A minibinder for cyclin-dependent kinase inhibitor 3

The starting design is a 64-residue minibinder that rests its first strand and its helix against cyclin-dependent kinase inhibitor 3 (isoform X2) from Crotalus tigris. Every structure and outcome here is computed by a predictive model, not measured.

Target sequence: MSLTHQMRSPWGKNRHLFKYPGCRFKNIKRNLQKDIDELKSHGVLDVFVLCTKRELIKYRVPHLVETYQNYGITVHHHPISDGSTPDIARCCVILNELRNCLENKRKITIHCYGGLGRSCLMEACLLLQISDTVTPQQAIDCVRELRGSGAIQTLKQYNFLYDFPETLATYLATESKQPRSVSR

Starting binder: QSEKELAAFEFEVDNGSLVDLEIYKTKVIVEITRPDGSKIEKEYDLKNPKNTLASIVRKAIELA

Predicted starting complex, target first:
């Protein structure tokens, strides 16, 4: 079980004591009300959920998103497979939503099941985007200080971060050649 | 224009202190709130190459 937070984390102990509303295979009993109360006590208004729909079902929390919504938390559900990365277009969508929350001074948290990797990946990408002087290694080092040595879990995630500045630049150059002016 | 906060990270260290790192284009402001309610505030100039984000996080944990 892993807990991840970005931008502004919920109140709690150190990062290995931040219990995320996660599934334990044994005795899966989630106290979502307690977890939500903790988030709200720290002023969290927005939650980014990186768990796939299959993961929510597998971990027996199929109603997690609806439960957050019922308690007045804005949910940004962006599924990323465990141990994997988003494609660059989806990464940009997630980053734009994160930045919009920050610009409106809304405290957020990011969570996933099965480890810190996906949440920390997005945290590192945000650091690379908001600062033109932060290198991929510096972003990785920062999230490791924040979340611990398991912050970037897979080679795929590591390579995504190192390639991110170039991948983003290529994507933005291609996007500018394909304007989205067509209405639906 | 005035410098705008780009992001902030908030976390709790082992002794119960809360650390808030506020990231700007040219600086990071660290605010530490200890369990007794006392506060420490430090500002780190990002133009100084010794001030990497990781080093600032580490210093914040040590100050807490």
């Amino acid at each position: 079980m892993s807990l991840t937070h970005q931008m502004r984390s919920p109140w709690g102990k150190n990062r290995h004591l931040f219990k995320y509303p996660g599934c334990r295979f044994k005795n899966i009993k989630r106290n979502l009300q307690k977890d939500i109360d903790e988030l709200k006590s720290h002023g969290v208004l927005d939650v980014f959920v990186l768990c796939t729909k299959r993961e929510l079902i597998k971990y027996r929390v199929p109603h997690l998103v609806e439960t957050y919504q019922n308690y007045g938390i804005t949910v940004h559900h962006h599924p990323i497979s465990d141990g994997s990365t988003p494609d660059i277009a989806r990464c940009c969508v997630i980053l734009n939503e994160l930045r919009n929350c920050l610009e409106n001074k809304r405290k957020i948290t990011i969570h996933c099941y099965g480890g810190l990797g996906r949440s920390c990946l997005m945290e590192a990408c945000l650091l690379l985007q908001i600062s033109d002087t932060v290198t991929p290694q510096q972003a990785i080092d920062c999230v490791r200080e924040l979340r611990g040595s398991g912050a970037i879990q897979t080679l795929k995630q590591y390579n995504f971060l190192y390639d991110f500045p170039e991948t983003l630049a290529t994507y933005l150059a291609t996007e500018s050649k394909q304007p989205r002016s067509v209405s639906r | 224009q005035s410098e705008k906060e780009l992001a902030a990270f908030e976390f709790e260290v082992d002794n119960g202190s809360l650390v808030d790192l506020e990231i700007y284009k040219t600086k990071v402001i660290v605010e530490i709130t200890r369990p007794d309610g006392s506060k420490i505030e430090k500002e780190y100039d990002l133009k100084n190459p010794k001030n990497t984000l990781a080093s600032i996080v580490r210093k914040a944990i040590e100050l807490a």

The binder's strand lays Leu6, Phe9 and Phe11 against target Ile130, Leu127 and Leu146, respectively, while binder Lys4 and Glu10 form salt bridges with target Glu103 and Lys107. Its helix brings Leu53, Ala54, Val57 and Arg58 against target Asp141, Cys142, Glu145 and Leu146. All mutations are in the binder, and each mutant is built from and compared with the incumbent, the best design so far.

Binder Leu6 touches target Ile130, Glu10 pairs with target Lys107, and Glu12 grazes target Trp11. Do p.Leu6Phe, p.Glu10Val and p.Glu12Lys together leave predicted binding better or worse? Worse. The model cannot place the mutant reliably. Removing the acid that faces Lys107 may contribute, but the mutations cannot be judged separately.

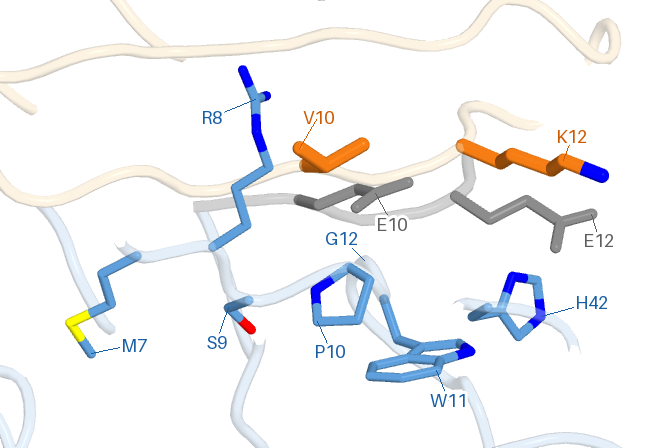
Mutations p.Glu10Val and p.Glu12Lys near target Met7 to Gly12 and His42, with old side chains gray, new ones orange and target residues blue. Only one of the repeated predictions is pictured each time, with dashes for its possible hydrogen bonds; the text counts only contacts that most of the models share.

Binder Lys4 pairs with target Glu103, while Leu53 and Ala54 sit against target Cys142 and Asp141. Do p.Lys4Phe, p.Leu53Asp and p.Ala54Asn leave modelled binding intact? No, they impair it severely, and no dependable arrangement emerges. A lost salt bridge and a new charge at a nonpolar contact are both plausible causes.

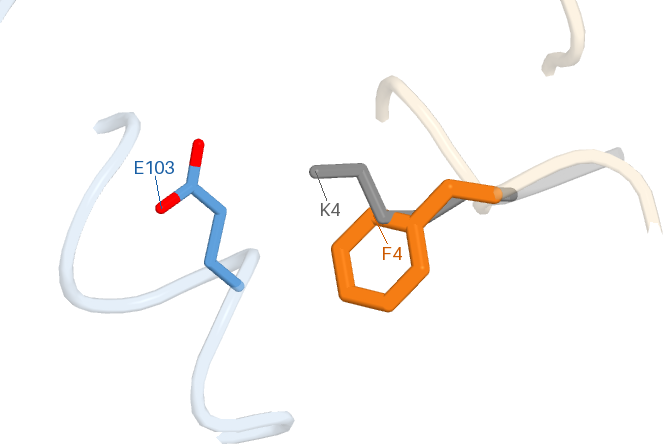
Mutation p.Lys4Phe beside target Glu103, with the mutant laid onto the earlier design's pose.

Binder Asp20, on the second strand, has no consistent contact with the target. If we introduce p.Asp20Glu, should we expect improvement? No, expect no meaningful change, so the incumbent stays. The binder shifts and its Leu53 reaches target Val134, but Glu20 finds no lasting partner. Lengthening an unengaged acid apparently matters little.

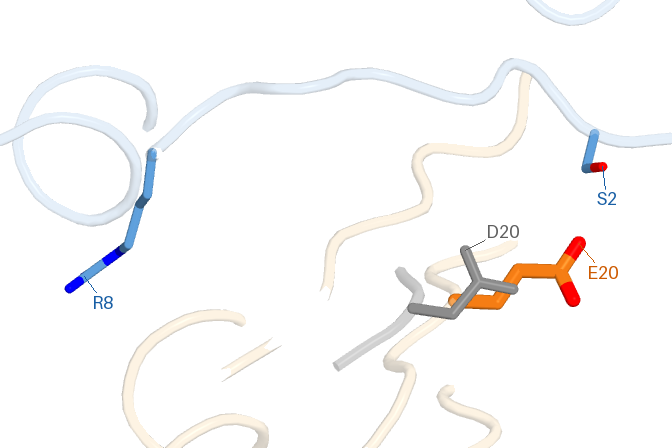
Mutation p.Asp20Glu with target Ser2 and Arg8.

Binder Leu6 meets target Ile130, Asp14 lies in a loop with no regular partner, and Arg58 both leans on and salt-bridges target Glu145. Does combining p.Leu6Tyr, p.Asp14Thr and p.Arg58Tyr improve predicted binding? No, it makes it much worse, leaving the binder's position uncertain. Tyrosine cannot replace arginine's charge, though the other mutations could also be responsible.

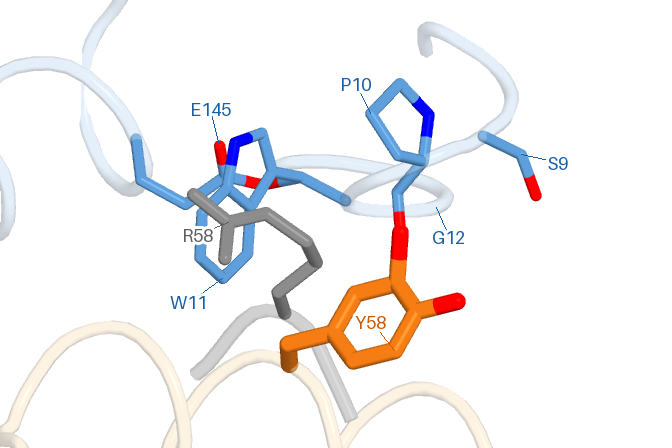
Mutation p.Arg58Tyr with target Ser9 to Gly12 and Glu145.

Binder Val57 nestles between the helix and target Glu145 and Leu146. If you try p.Val57Tyr, what outcome for binding would you anticipate? The prediction is a steep decline, with no trustworthy complex. A large aromatic ring probably cannot fit where the compact valine does.

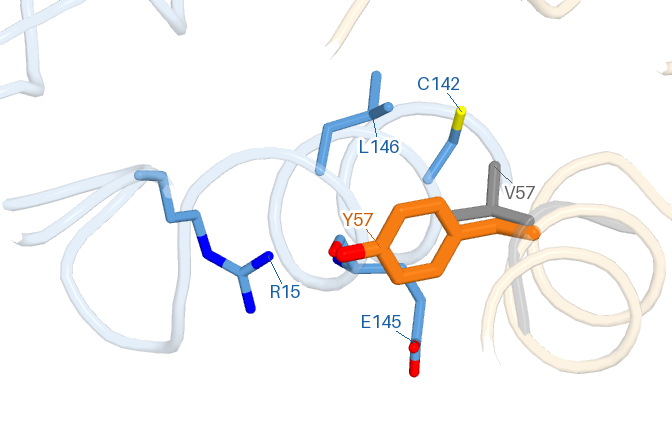
Mutation p.Val57Tyr near target Cys142, Glu145 and Leu146, with the mutant laid onto the earlier design's pose.

Binder Phe9 rests on target Leu127, Glu12 brushes target Trp11, and Val57 meets target Glu145 and Leu146. Suppose p.Phe9Leu, p.Glu12Leu and p.Val57Tyr are introduced together. What happens to predicted binding? It weakens greatly, and the docking is unresolved. Since p.Val57Tyr alone causes a large decline, this mutant says little about the other two mutations.

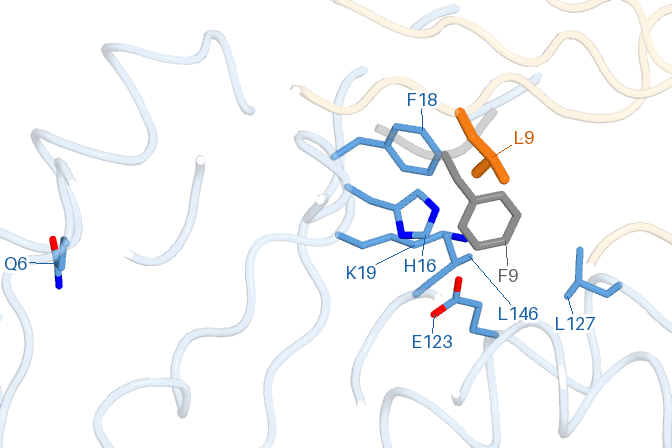
Mutation p.Phe9Leu among target Phe18, Glu123, Leu127 and Leu146.

Binder Arg58 offers target Glu145 both a packing surface and an opposite charge. Does p.Arg58Met leave computed binding better or worse than the incumbent's? Far worse, and the model settles on no clear placement. Methionine is long and flexible but neutral, as was the tyrosine tried here, which suggests that the positive charge matters.

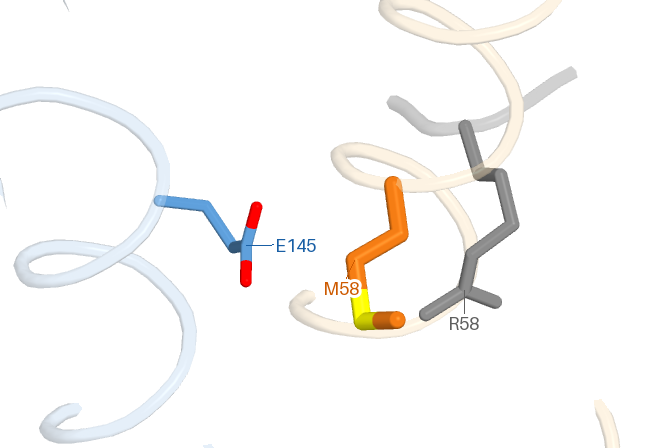
Mutation p.Arg58Met beside target Glu145.

Binder Glu10, in the first strand, forms a salt bridge with target Lys107. Does p.Glu10Pro leave predicted binding intact? No, it impairs it, and the complex becomes uncertain. Like the earlier valine, proline removes the charge. It also lacks a backbone NH and suits strands poorly, so the damage may have more than one source.

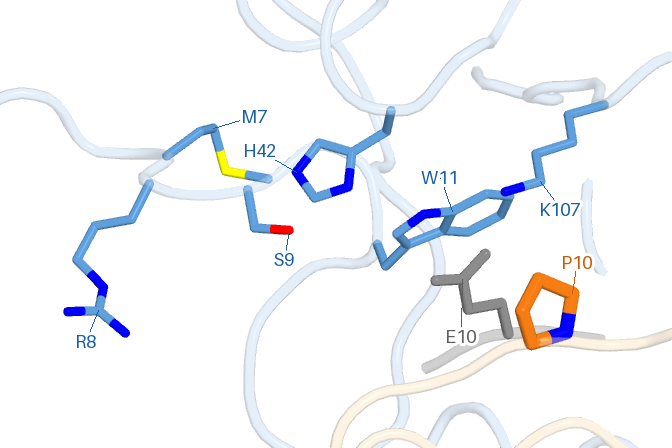
Mutation p.Glu10Pro with target Met7, Arg8, Ser9 and Lys107.

Binder Ile61, near the end of the helix, only skims target Glu145. With p.Ile61Lys, should we expect the binder to improve? Yes, improvement is expected, and this mutant becomes the incumbent. Lys61 forms a salt bridge with Glu145 and a hydrogen bond to its backbone. The binder also shifts, giving its Ala8 a backbone hydrogen bond with target His5. A long, positive side chain probably suits this acidic spot better than a short nonpolar one.

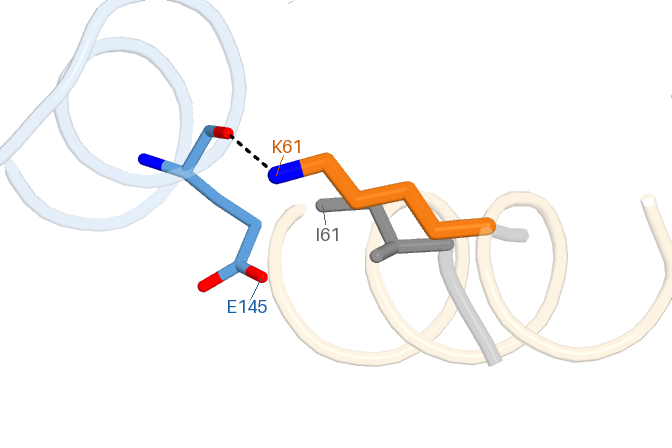
Mutation p.Ile61Lys beside target Glu145.

Binder Phe9 now lies against target Met7, Leu127 and Leu146. Does p.Phe9Leu on its own improve modelled binding? No, it makes it worse. Leu9 keeps only Leu146, and the shifted binder loses the bond from its Ala8 to target His5. Leucine seems too small to span the nonpolar surface that the ring covers.

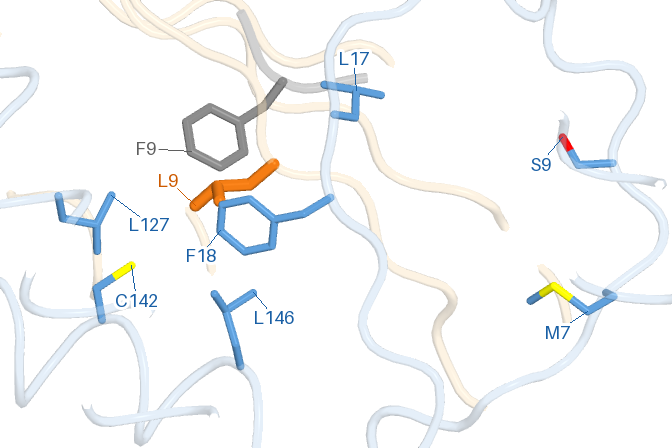
Mutation p.Phe9Leu among target Met7, Leu127, Cys142 and Leu146.

Binder Phe11 presses against target Leu146. If you try p.Phe11Ser, what would you anticipate for binding? A large improvement is predicted, making this the new incumbent. Ser11 hydrogen-bonds to the backbone of Leu146, and the binder resettles. Its Phe9 reaches target Glu123, Glu10 gains a backbone hydrogen bond with target Arg147, and Lys61 bonds to the backbone of Leu146. The bond to target His5 and the Lys61 salt bridge are lost. The small polar side chain may let the strand sit more snugly while satisfying an exposed backbone group.

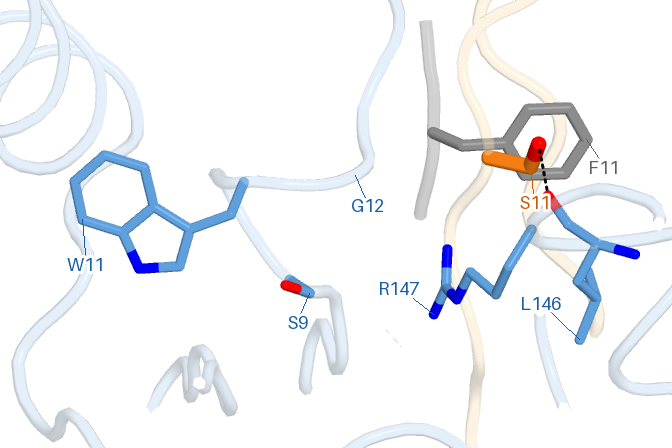
Mutation p.Phe11Ser near target Trp11, Leu146 and Arg147.

Binder Glu5 has no stable target contact, while Leu21 lightly touches target Cys142 and Ile23 grazes target Leu127 and Ile130. Suppose we introduce p.Glu5Met, p.Leu21Tyr and p.Ile23Val. What happens to binding? It is predicted to weaken sharply, with no reliable docking. Such light contacts do not explain the drop, although altering the second strand might disturb the binder's own core.

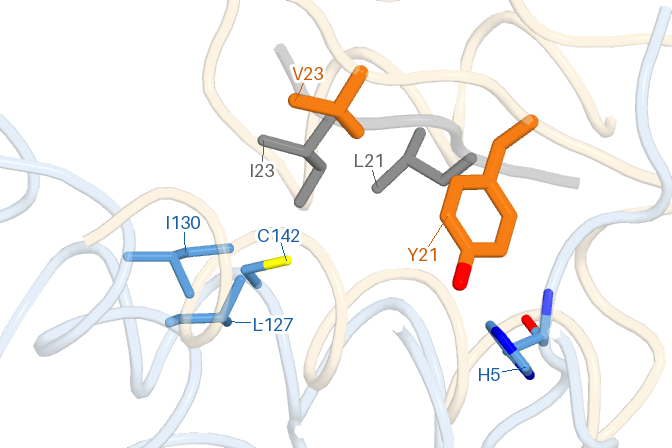
Mutations p.Leu21Tyr and p.Ile23Val near target Leu127, Ile130 and Cys142, with the mutant laid onto the earlier design's pose.

Binder Leu6 and Leu53 contact target Ile130 and Cys142, and Asp20 remains unengaged. Do p.Leu6Val, p.Asp20Glu and p.Leu53Ile leave predicted binding better or worse? Much worse, and the binder's location is in doubt. Because p.Asp20Glu was neutral earlier, suspicion falls on the leucine replacements. Both branch closer to the backbone and may fit poorly despite staying nonpolar.

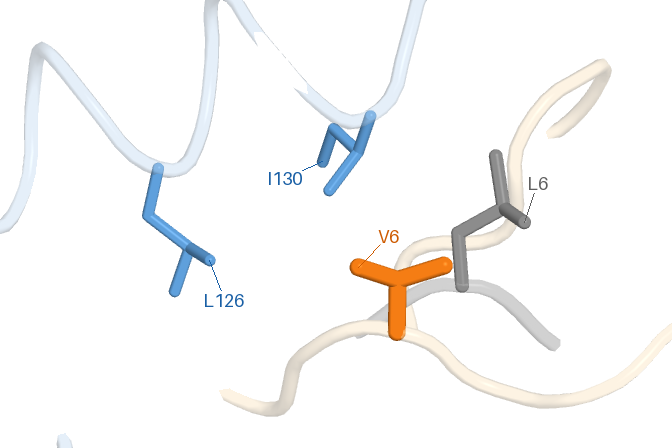
Mutation p.Leu6Val beside target Leu126 and Ile130.

Binder Glu5, in a loop, and Val28 and Glu31, on the third strand, all lack persistent target contacts. Do p.Glu5Leu, p.Val28Ala and p.Glu31Asn leave computed binding intact? Yes, and they improve it, so all three pass into the incumbent. Leu5 meets target Leu102, and a shift brings binder Ile23 onto target Ile130, while Ala28 and Asn31 stay unengaged. Added nonpolar contact is a plausible reason, but Leu5 is never tested alone, and the mutant carrying nonpolar Met5 fared poorly.

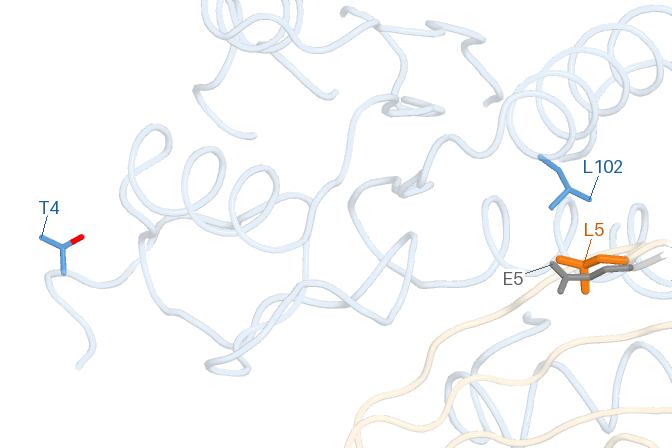
Mutation p.Glu5Leu with target Thr4 and Leu102.

Binder Ala7 only just reaches target Leu102, Leu126 and Ile130. If we introduce p.Ala7Phe, should we expect improvement? No, expect a large decline. Phe7 does engage those residues and target Leu127, and binder Lys61 regains its salt bridge. However, the binder moves, losing the hydrogen bonds from its Glu10 and Ser11 to target Arg147 and Leu146, along with the contact of its Ile23 with target Ile130. The ring probably wedges the strand out of position.

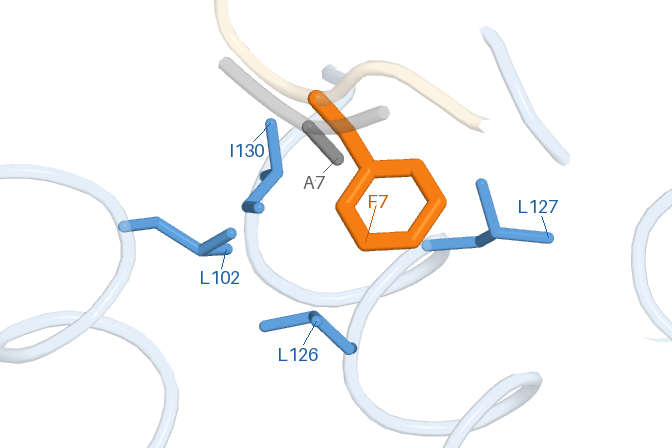
Mutation p.Ala7Phe among target Leu102, Leu126, Leu127 and Ile130.

Binder Lys4 now lies near target Arg99, a like charge. Does p.Lys4Arg improve predicted binding? No, it is roughly neutral, and the incumbent keeps lysine. Arg4 forms a salt bridge with target Glu103, but a bridge from a loop may be too exposed to water to add much.

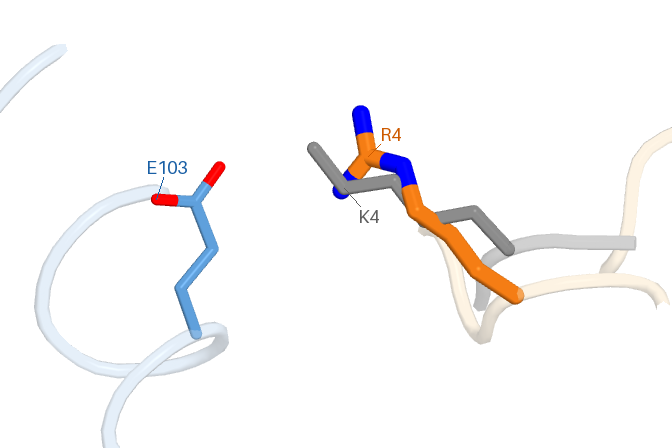
Mutation p.Lys4Arg beside target Glu103.

Binder Val57 still sits against target Glu145 and Leu146. If you try p.Val57Ala, what would you anticipate? A decline in predicted binding. Ala57 retains only Leu146. As the binder shifts, its Ser11 bonds to target Arg147 and its Lys61 leans on Leu146, but its Glu10 loses the salt bridge with target Lys107. Taken with the tyrosine result, this suggests a space that alanine underfills and a ring overfills.

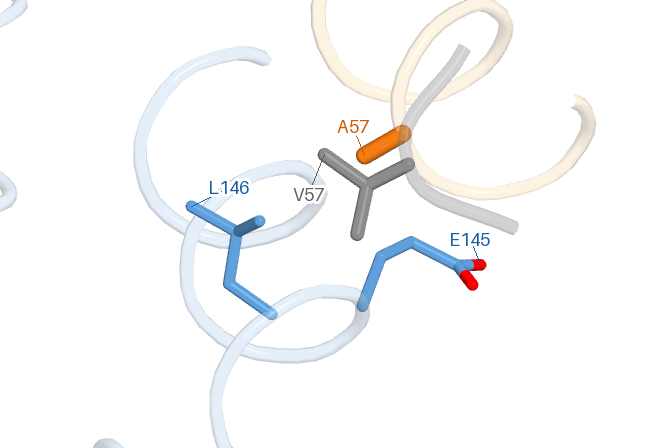
Mutation p.Val57Ala beside target Glu145 and Leu146.

Binder Leu6 rests against target Ile130. Suppose p.Leu6Trp is introduced. What happens to modelled binding? It weakens. Trp6 keeps Ile130 and adds target Ser131, but the binder moves, separating its Glu10 from target Lys107 and its Ile23 from Ile130. Leucine's shape seems to suit this site, consistent with the declines of the combined mutants carrying phenylalanine, tyrosine or valine here.

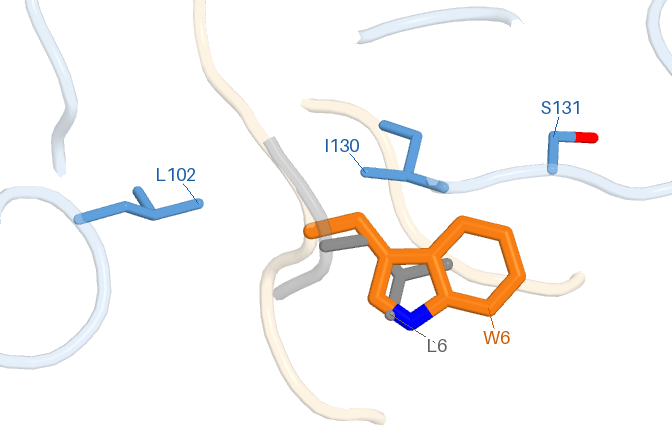
Mutation p.Leu6Trp near target Leu102, Ile130 and Ser131.

The best design overall carries p.Glu5Leu, p.Phe11Ser, p.Val28Ala, p.Glu31Asn and p.Ile61Lys. It is predicted to bind far better than the starting design, and the model is confident of its interface.

Final binder: QSEKLLAAFESEVDNGSLVDLEIYKTKAIVNITRPDGSKIEKEYDLKNPKNTLASIVRKAKELA

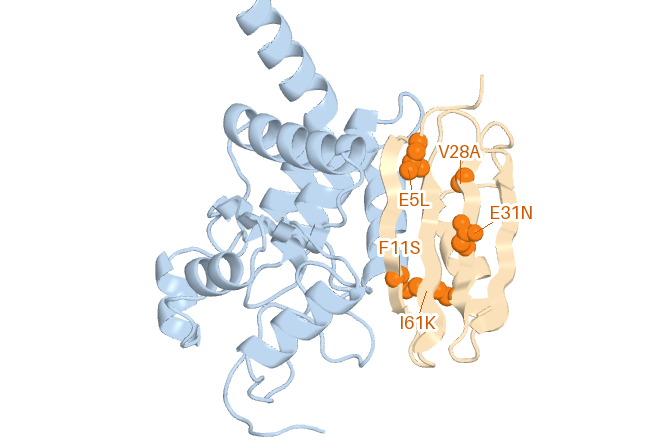
The whole final complex, with the target pale blue, the binder pale orange and side chains that differ from the start as orange spheres.

Along the binder's first strand, the predictions favor closely fitted nonpolar side chains: Leu6 against target Ile130, a small residue at position 7, and aromatic Phe9 across target Glu123, Leu126, Leu127 and Leu146. They also favor acidic Glu10 opposite target Lys107, and small, polar Ser11 at the backbone of target Leu146. Binder Leu5 and Ile23 extend the nonpolar contact to target Leu102 and Ile130, though their individual value is untested.

On the binder's helix, the predictions favor medium-sized Val57 against target Glu145 and Leu146, positive Arg58 paired with Glu145, and Lys61 reaching the backbone of both target residues. Binder Leu53 and Ala54 cover target Cys142 and Asp141, but were changed only in combinations. The computed results argue against bulky rings at binder positions 6, 7, 11 and 57, shrinking Phe9 or Val57, placing proline at position 10, and removing the charge of Arg58. Extra contact appears unhelpful when it displaces the rest of the interface.